Researcher: The target is a bacterial protein of the metallopeptidase family, or possibly one domain of it: MTFKVSKEEFERLVGKAVDALPRKFAKILKEEVPVVVRFRPARDEKKNLGLEEDELLLGLSTGPVKGGRVLEDSGGQEPPMIHLFQGDIEESSDSRAGLEREVRMTLIHELGHYLGMTEEDMERLGYE

The starting design is a minibinder of 92 residues: QRKHIKPDDPDVYGLNKQPLEEFKEVLELLIDLAEYILEERVKENGISEEDGKRLPKIMIIILLIRFVKDYIYYFYNGNFKLFEDLFIRRRR

The predicted pose of the binder on its target:
Amino acid sequence: MTFKVSKEEFERLVGKAVDALPRKFAKILKEEVPVVVRFRPARDEKKNLGLEEDELLLGLSTGPVKGGRVLEDSGGQEPPMIHLFQGDIEESSDSRAGLEREVRMTLIHELGHYLGMTEEDMERLGYE
Amino acid sequence: QRKHIKPDDPDVYGLNKQPLEEFKEVLELLIDLAEYILEERVKENGISEEDGKRLPKIMIIILLIRFVKDYIYYFYNGNFKLFEDLFIRRRR
Repeated sequence: MTFKVSKEEFERLVGKAVDALPRKFAKILKEEVPVVVRFRPARDEKKNLGLEEDELLLGLSTGPVKGGRVLEDSGGQEPPMIHLFQGDIEESSDSRAGLEREVRMTLIHELGHYLGMTEEDMERLGYE
Repeated sequence: QRKHIKPDDPDVYGLNKQPLEEFKEVLELLIDLAEYILEERVKENGISEEDGKRLPKIMIIILLIRFVKDYIYYFYNGNFKLFEDLFIRRRR
């Protein structure tokens, strides 16, 4: 049975998770790469990422990584952003403690990507 | 693209300090995050002190090597995406 909260409560849990990180990382998430809560990824978004329809997408990091260089002929660059998908995260947990843990794990995972970690890097660290 | 760049070209050897300083900052943050992740994993798993000390250092060294390689490639290839800009966290 999944544990579900309102969007407002979920956003509060995300804020709590950010504040619980070491200060340097909390500052990055507040000042450099905003965290946005969405309920579920779009179907086209999952298809473009090569995900099966029954696969969950808990988080997504978009835009340039920290320190990334943009092409000079670009009209502008997409700002960095971390997306958390509340519905998908809730489906992967069955308690408040589990939900809070999954929010923290997903947030750290996406922060790792903003800093340039690959999926393989995260797997080596055992963070799945 | 960086066409016509030679080893003695100022752009190759006289690198703009801003990109180098940004790389050092990112590298330090990456190492700190990796250490934080591994410390949390050690606390959760009750791992022996020997494994808990050795494994994090080995993993950080591997990340450092990969990160330096990608940074060098970025400077010589100009249009290379340095890192993936998408991440997928799968259901187990």

How does it sit on the target?

Modeller: All the structures and outcomes here are computed predictions, and real binding may differ. The binder's first helix lays Leu29, Leu30, Leu33, Ala34, Ile37 and Leu38 over a hydrophobic surface that includes target Phe25, Ile108, Leu115, Met117 and Leu125. Binder Glu25 and Asp32 form salt bridges with target Lys66 and Lys24. The second helix meets target Asp121 and Arg124, while the third helix and tail reach toward target Leu49, Leu60 and His113.

Researcher: What happens with Ala34→Val/Asp70→Asn in the binder?

Modeller: It is a predicted gain, and this design becomes the parent sequence, the one to which new replacements are made and compared. Position 34, in the first helix, rests against target Leu125 before and after, and valine may fill that space more fully. Position 70, in the second helix, has no lasting target contact either way. Nearby packing also rearranges, with binder Leu30 gaining target Leu115 as binder Leu33 loses it. The replacements arrive together, so neither can take the credit.

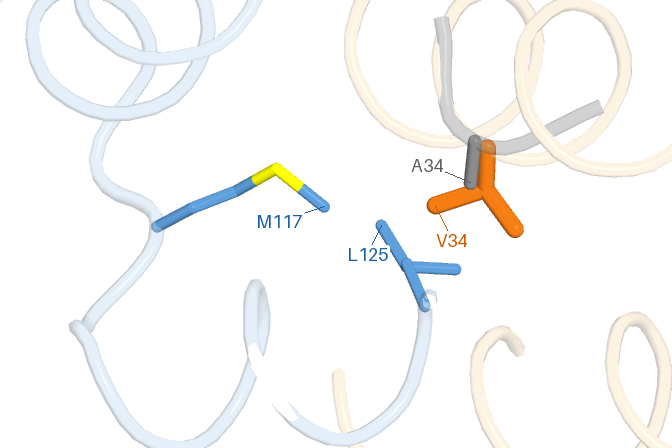
Ala34→Val beside target Met117 and Leu125, with the old side chain gray, the new one orange and target residues blue. Here and below, any dashes link polar atoms that lie close in one sampled model; a bond that most other predictions lack is treated as absent in the text.

Researcher: And Val34→Ala/Arg41→Gln?

Modeller: Predicted binding is weaker, so the parent sequence stays. Alanine still meets target Leu125, with a smaller side chain. Further along the first helix, Arg41 donates a hydrogen bond to the backbone of that leucine, whereas glutamine keeps only the contact with target Gly126. Either the reduced bulk or the missing bond could be responsible.

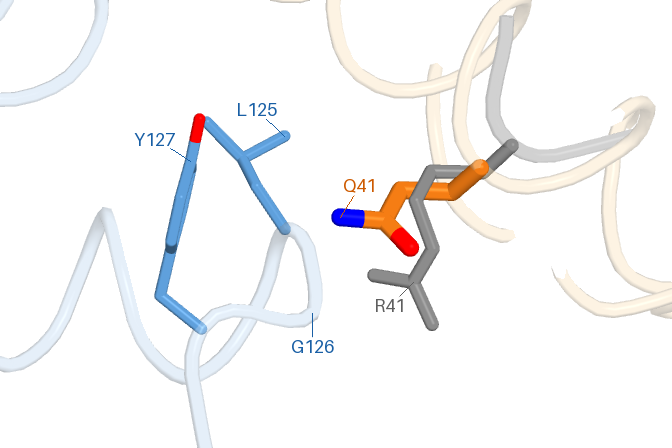
Arg41→Gln with target Leu125, Gly126 and Tyr127.

Researcher: How does Glu25→Met/Asp32→Glu compare?

Modeller: It is level with the parent sequence and is not adopted. In the first helix, methionine gives up the salt bridge to target Lys66 and only grazes it. The longer glutamate at 32 keeps the bridge to target Lys24 and adds packing against it and target Phe25. The effects may cancel, or both may be small.

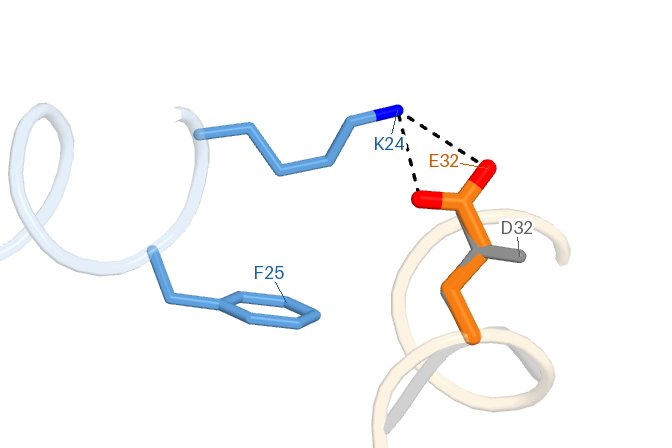
Asp32→Glu with target Lys24 and Phe25.

Researcher: What about Leu82→His?

Modeller: Predicted affinity is essentially unchanged, and leucine stays. In the third helix, Leu82 lies against target Val65, while the more polar histidine finds no regular partner. That hydrophobic contact seems to contribute little.

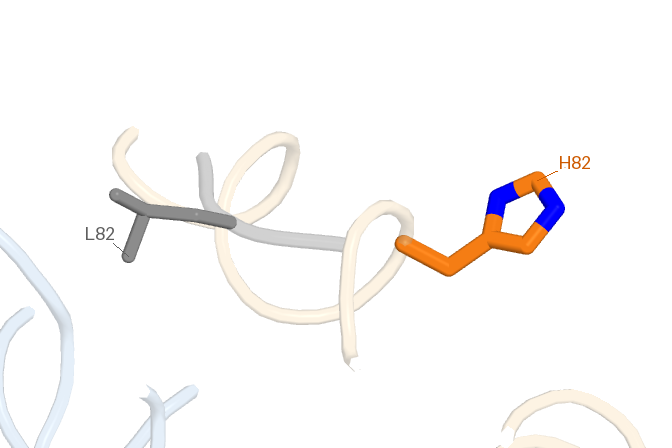
Leu82→His, with the old binder laid onto the new pose and no target residue close enough to draw.

Researcher: What does Glu40→Gln do?

Modeller: It is expected neither to help nor to hurt, and is set aside. Neither side chain at this first-helix position holds a target contact in these models, so removing the charge breaks no interaction.

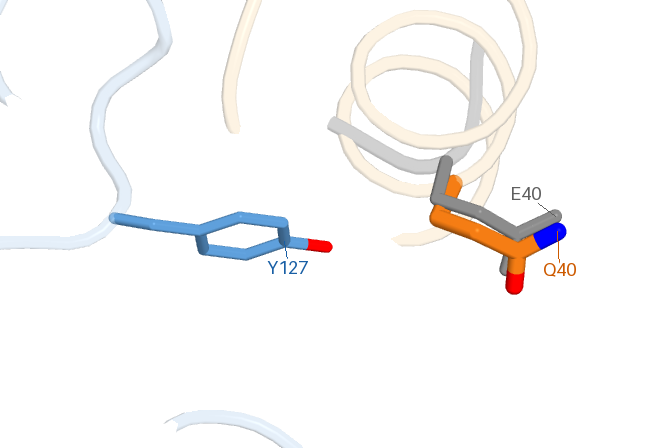
Glu40→Gln near target Tyr127.

Researcher: And Phe87→Leu?

Modeller: The design ties by the score, so Phe87 remains. Its ring, in the third helix, packs against target His113 and Glu119. Leucine merely brushes those residues and target Gly59 and Leu60, which suggests that close aromatic packing is dispensable here.

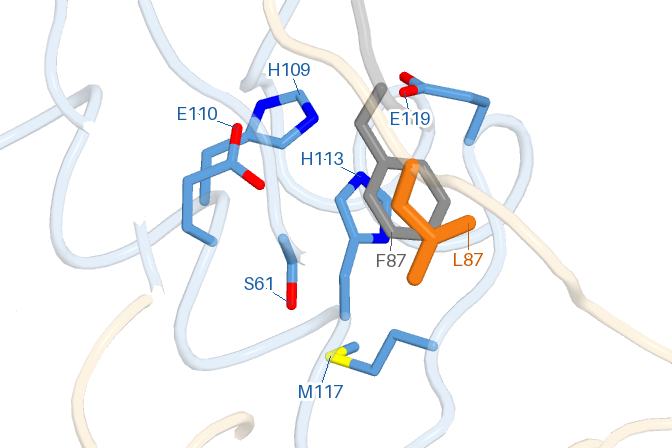
Phe87→Leu among target Ser61, His109, His113 and Glu119.

Researcher: What comes of Leu30→Gln?

Modeller: Predicted affinity is higher, and this becomes the parent sequence. Leu30, in the first helix, packs against target Leu115 and Met117. Glutamine keeps both contacts and adds a hydrogen bond to the backbone of Leu115. Its methylene groups can lie on a hydrophobic surface while its amide reaches a polar backbone atom. This replacement is made alone, so the gain belongs to it, and the new bond is the likely reason.

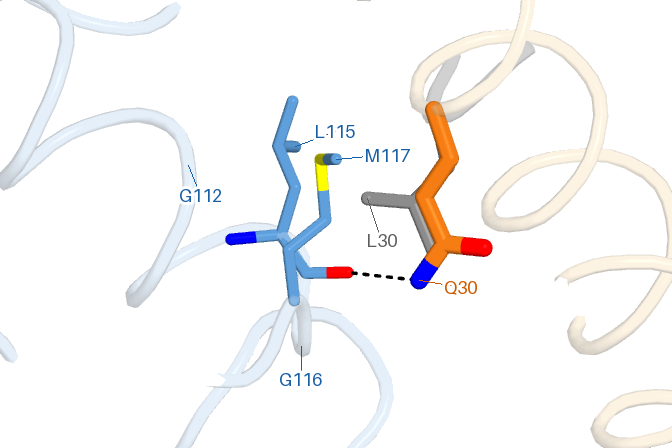
Leu30→Gln with target Gly112, Leu115, Gly116 and Met117.

Researcher: How does Arg41→Trp/Ile62→Gln fare?

Modeller: It is a large predicted loss and is discarded. Arg41 packs against target Leu125 and bonds to its backbone, but the bulky, rigid tryptophan keeps no stable target contact. In the second helix, position 62 trades packing on target Arg124 for a hydrogen bond to it, and the binder's pose shifts. Losing the arginine is a plausible cause, since the earlier design without it is also inferior, but both designs carry a second replacement.

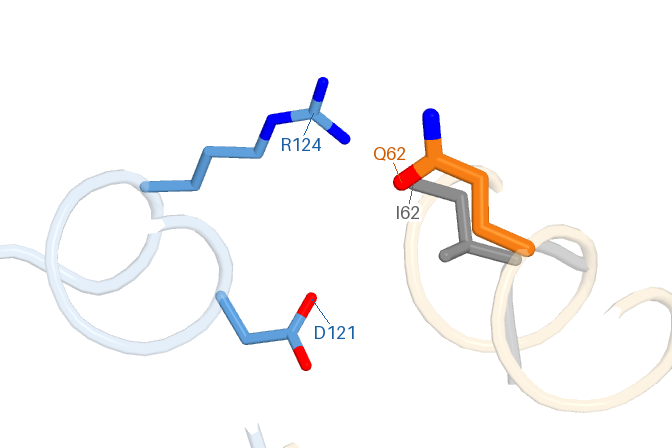
Ile62→Gln with target Asp121 and Arg124.

Researcher: What about Glu44→Asn/Phe87→Tyr?

Modeller: Predicted binding is about the same, and the parent sequence stands. Glu44, at the end of the first helix, only skims target Arg104, and asparagine loses that touch. Position 87 goes from glancing contacts with target Leu60 and Ser61 to equally light ones with Ser61 and His113. Binder Gln30 also loses its packing on target Leu115, at no evident net cost.

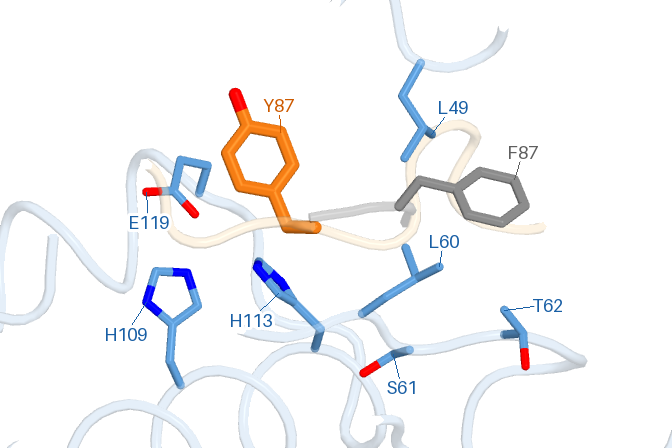
Phe87→Tyr near target Leu60, Ser61 and His113.

Researcher: And Glu22→Arg/Val26→Ala?

Modeller: There is no clear predicted gain or loss, so neither is kept. Both lie early in the first helix. Position 22 hardly reaches the target loop around Gly67 with either charge, and alanine loosens the packing of position 26 on target Lys66. New contacts elsewhere, including binder Phe83 on target Val65, may compensate.

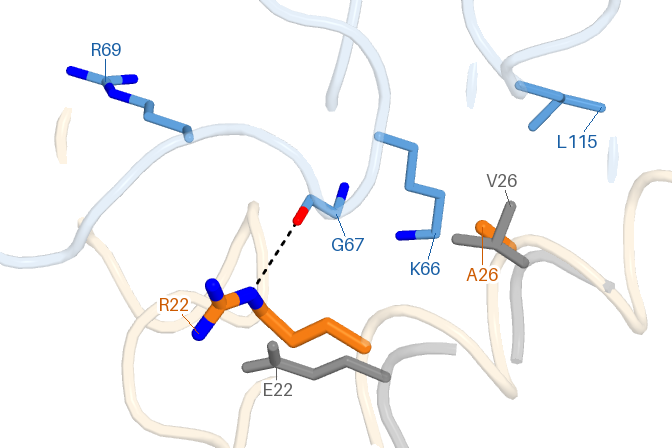
Glu22→Arg/Val26→Ala with target Lys66, Gly67, Arg69 and Leu115.

Researcher: What is the outcome for Phe80→Glu/Arg92→Gln?

Modeller: The design is on a par with the parent sequence, which stays. Glutamate gives up the packing of Phe80, in the third helix, against target Gly67 and Gly68. At the tip of the tail, glutamine loses a faint contact with target Leu56. The pose moves as well, so this end of the binder seems to tolerate more than one placement.

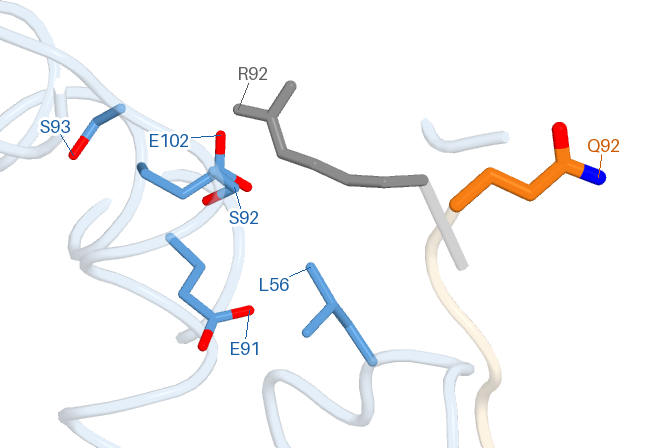
Arg92→Gln near target Leu56, Glu91, Ser92 and Glu102.

Researcher: How does Leu82→His behave now that the binder has Gln30?

Modeller: Predicted affinity holds steady, and the replacement is not taken. In this parent sequence Leu82 has no persistent target contact, and histidine just brushes target Val70, so little is exchanged.

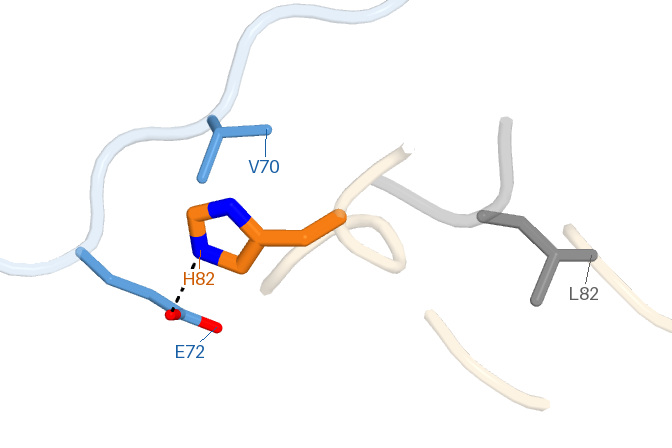
Leu82→His near target Val70 and Glu72, with the old binder laid onto the new pose.

Researcher: What about Ile88→Asn/Arg90→Asn?

Modeller: The pair makes no appreciable difference by the score and is left behind. Ile88, ending the third helix, lightly touches target residues including Leu57, Leu60 and His113. Arg90, in the tail, does likewise with target Leu56, Leu58 and Glu128. The asparagines lose these contacts and the pose shifts, suggesting that such scattered touches provide little anchoring.

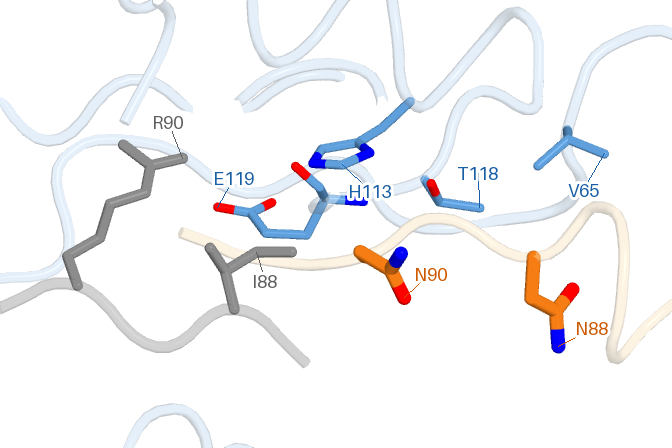
Ile88→Asn/Arg90→Asn with target Val65, His113, Thr118 and Glu119, the old binder laid onto the new pose.

Researcher: And Gln30→Val/Tyr36→Phe?

Modeller: Predicted binding is far weaker, so the parent sequence keeps Gln30 and Tyr36. Valine still packs against target Leu115 and Met117, but its side chain cannot form the backbone hydrogen bond. Phenylalanine, also in the first helix, keeps the ring's contacts with target Leu21 and Pro22 while dropping the hydroxyl. The missing bond fits the earlier advantage of glutamine over leucine, although valine's shorter, branched shape or the loss of the hydroxyl may share the blame.

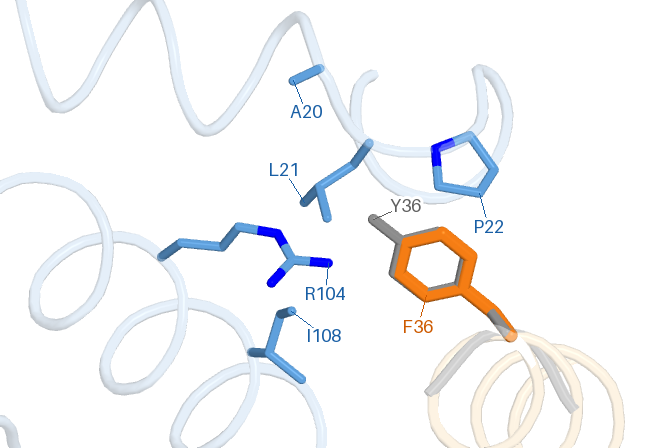
Tyr36→Phe with target Ala20, Leu21, Pro22, Arg104 and Ile108.

Researcher: What happens with Pro56→Lys/Arg89→Glu?

Modeller: This design is superior by the score and becomes the parent sequence. Position 56, in the second helix, has no sustained target contact before or after. In the tail, Arg89 grazes target Leu57, and glutamate makes no regular contact. The pose shifts, but the contacts do not explain the gain. Removing a proline may steady the helix, and reversing a charge may reposition the tail, though neither idea is tested separately.

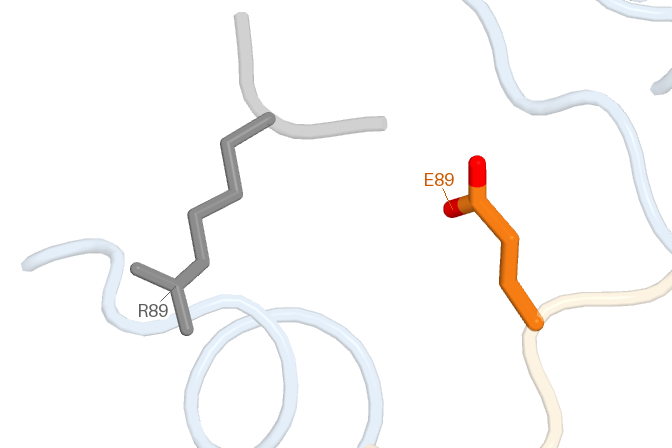
Arg89→Glu, with the old binder laid onto the new pose and no target residue close enough to draw.

Researcher: How does Tyr13→Glu/Leu82→His compare?

Modeller: It comes out even in the predictions and is not carried forward. Neither position 13, near the beginning of the binder, nor position 82 engages the target with its old or new side chain. The pose changes without an apparent benefit.

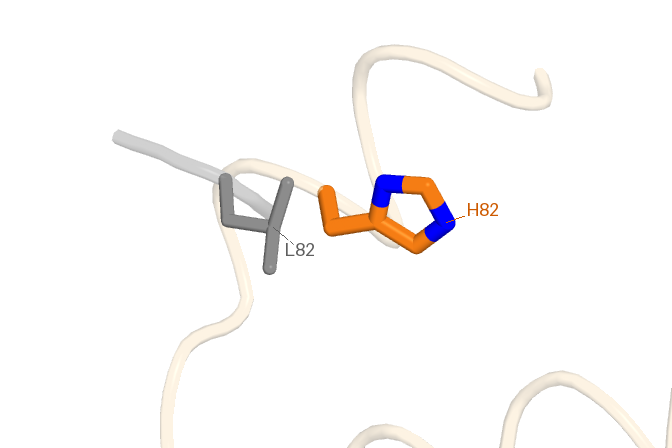
Leu82→His, with the old binder laid onto the new pose and no target residue near enough to show.

Researcher: What does Asn45→Asp do?

Modeller: It leaves predicted affinity much as it is, and Asn45 stays. This residue sits in the loop after the first helix, where neither the amide nor the similarly sized acid has a steady target partner.

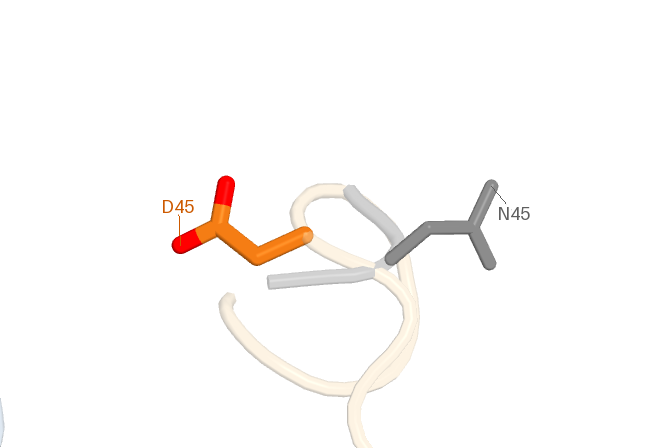
Asn45→Asp, with no target residue close enough to draw.

Researcher: And Leu82→His alone on this parent sequence?

Modeller: The predicted effect is neutral, so leucine is retained. Neither side chain holds a target contact. A salt bridge appears elsewhere, between binder Glu44 and target Arg104, without a discernible gain.

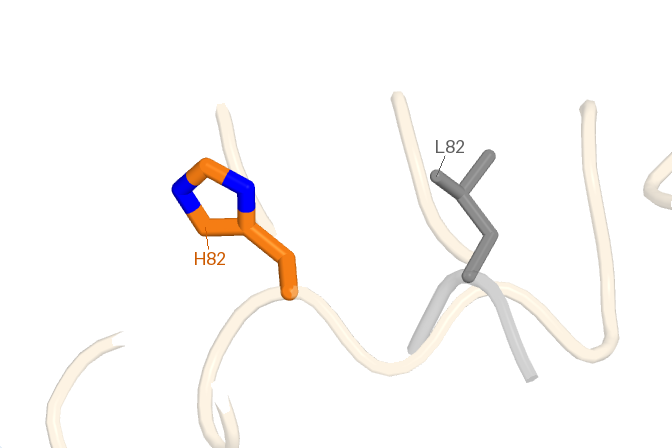
Leu82→His, with the old binder overlaid on the new pose and no target residue within drawing range.

Researcher: Which design is best overall?

Modeller: The one carrying Leu30→Gln/Ala34→Val/Pro56→Lys/Asp70→Asn/Arg89→Glu. It is far superior to the start by the score, and its interface is predicted with confidence. Its sequence is: QRKHIKPDDPDVYGLNKQPLEEFKEVLELQIDLVEYILEERVKENGISEEDGKRLKKIMIIILLIRFVKNYIYYFYNGNFKLFEDLFIERRR

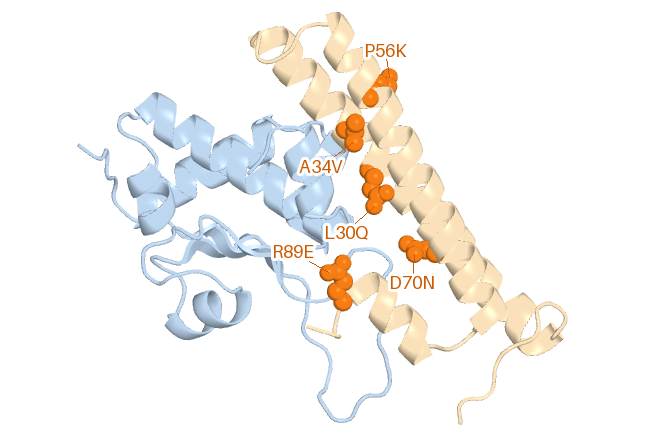
The final complex, with the target pale blue, the binder pale orange and the side chains that differ from the start shown as orange spheres.

Researcher: What does this target want from a binder?

Modeller: The predictions favor a helix with a hydrophobic face and polar side chains that reach the target's backbone. Binder Leu29, Leu33, Val34, Ile37 and Leu38 cover the surface formed by target Phe25, Ile28, Ile108, Leu111, Leu115 and Leu125, and binder Tyr36 rests on target Leu21 and Pro22. The clearest preference is for glutamine at 30, which both packs and bonds to the backbone of target Leu115. Arg41 plays a similar part at target Leu125. It and Val34 are worth keeping, although their effects are never isolated.

Around this core, binder Glu25, Asp32, Glu40 and Arg66 pair with target Lys66, Lys24, Arg104 and Asp121, though designs lacking the charge at 25 or 40 show no predicted loss. Binder Met59 and Ile62 add nonpolar packing against target Arg124. The third helix and tail tolerate varied replacements, and Lys56 with Glu89 is favored without a direct contact to explain it.

The predictions argue against giving up either backbone hydrogen bond, particularly in the combinations Gln30→Val/Tyr36→Phe and Arg41→Trp/Ile62→Gln. Even beside a hydrophobic patch, they can favor a side chain that packs and hydrogen-bonds over one that only packs.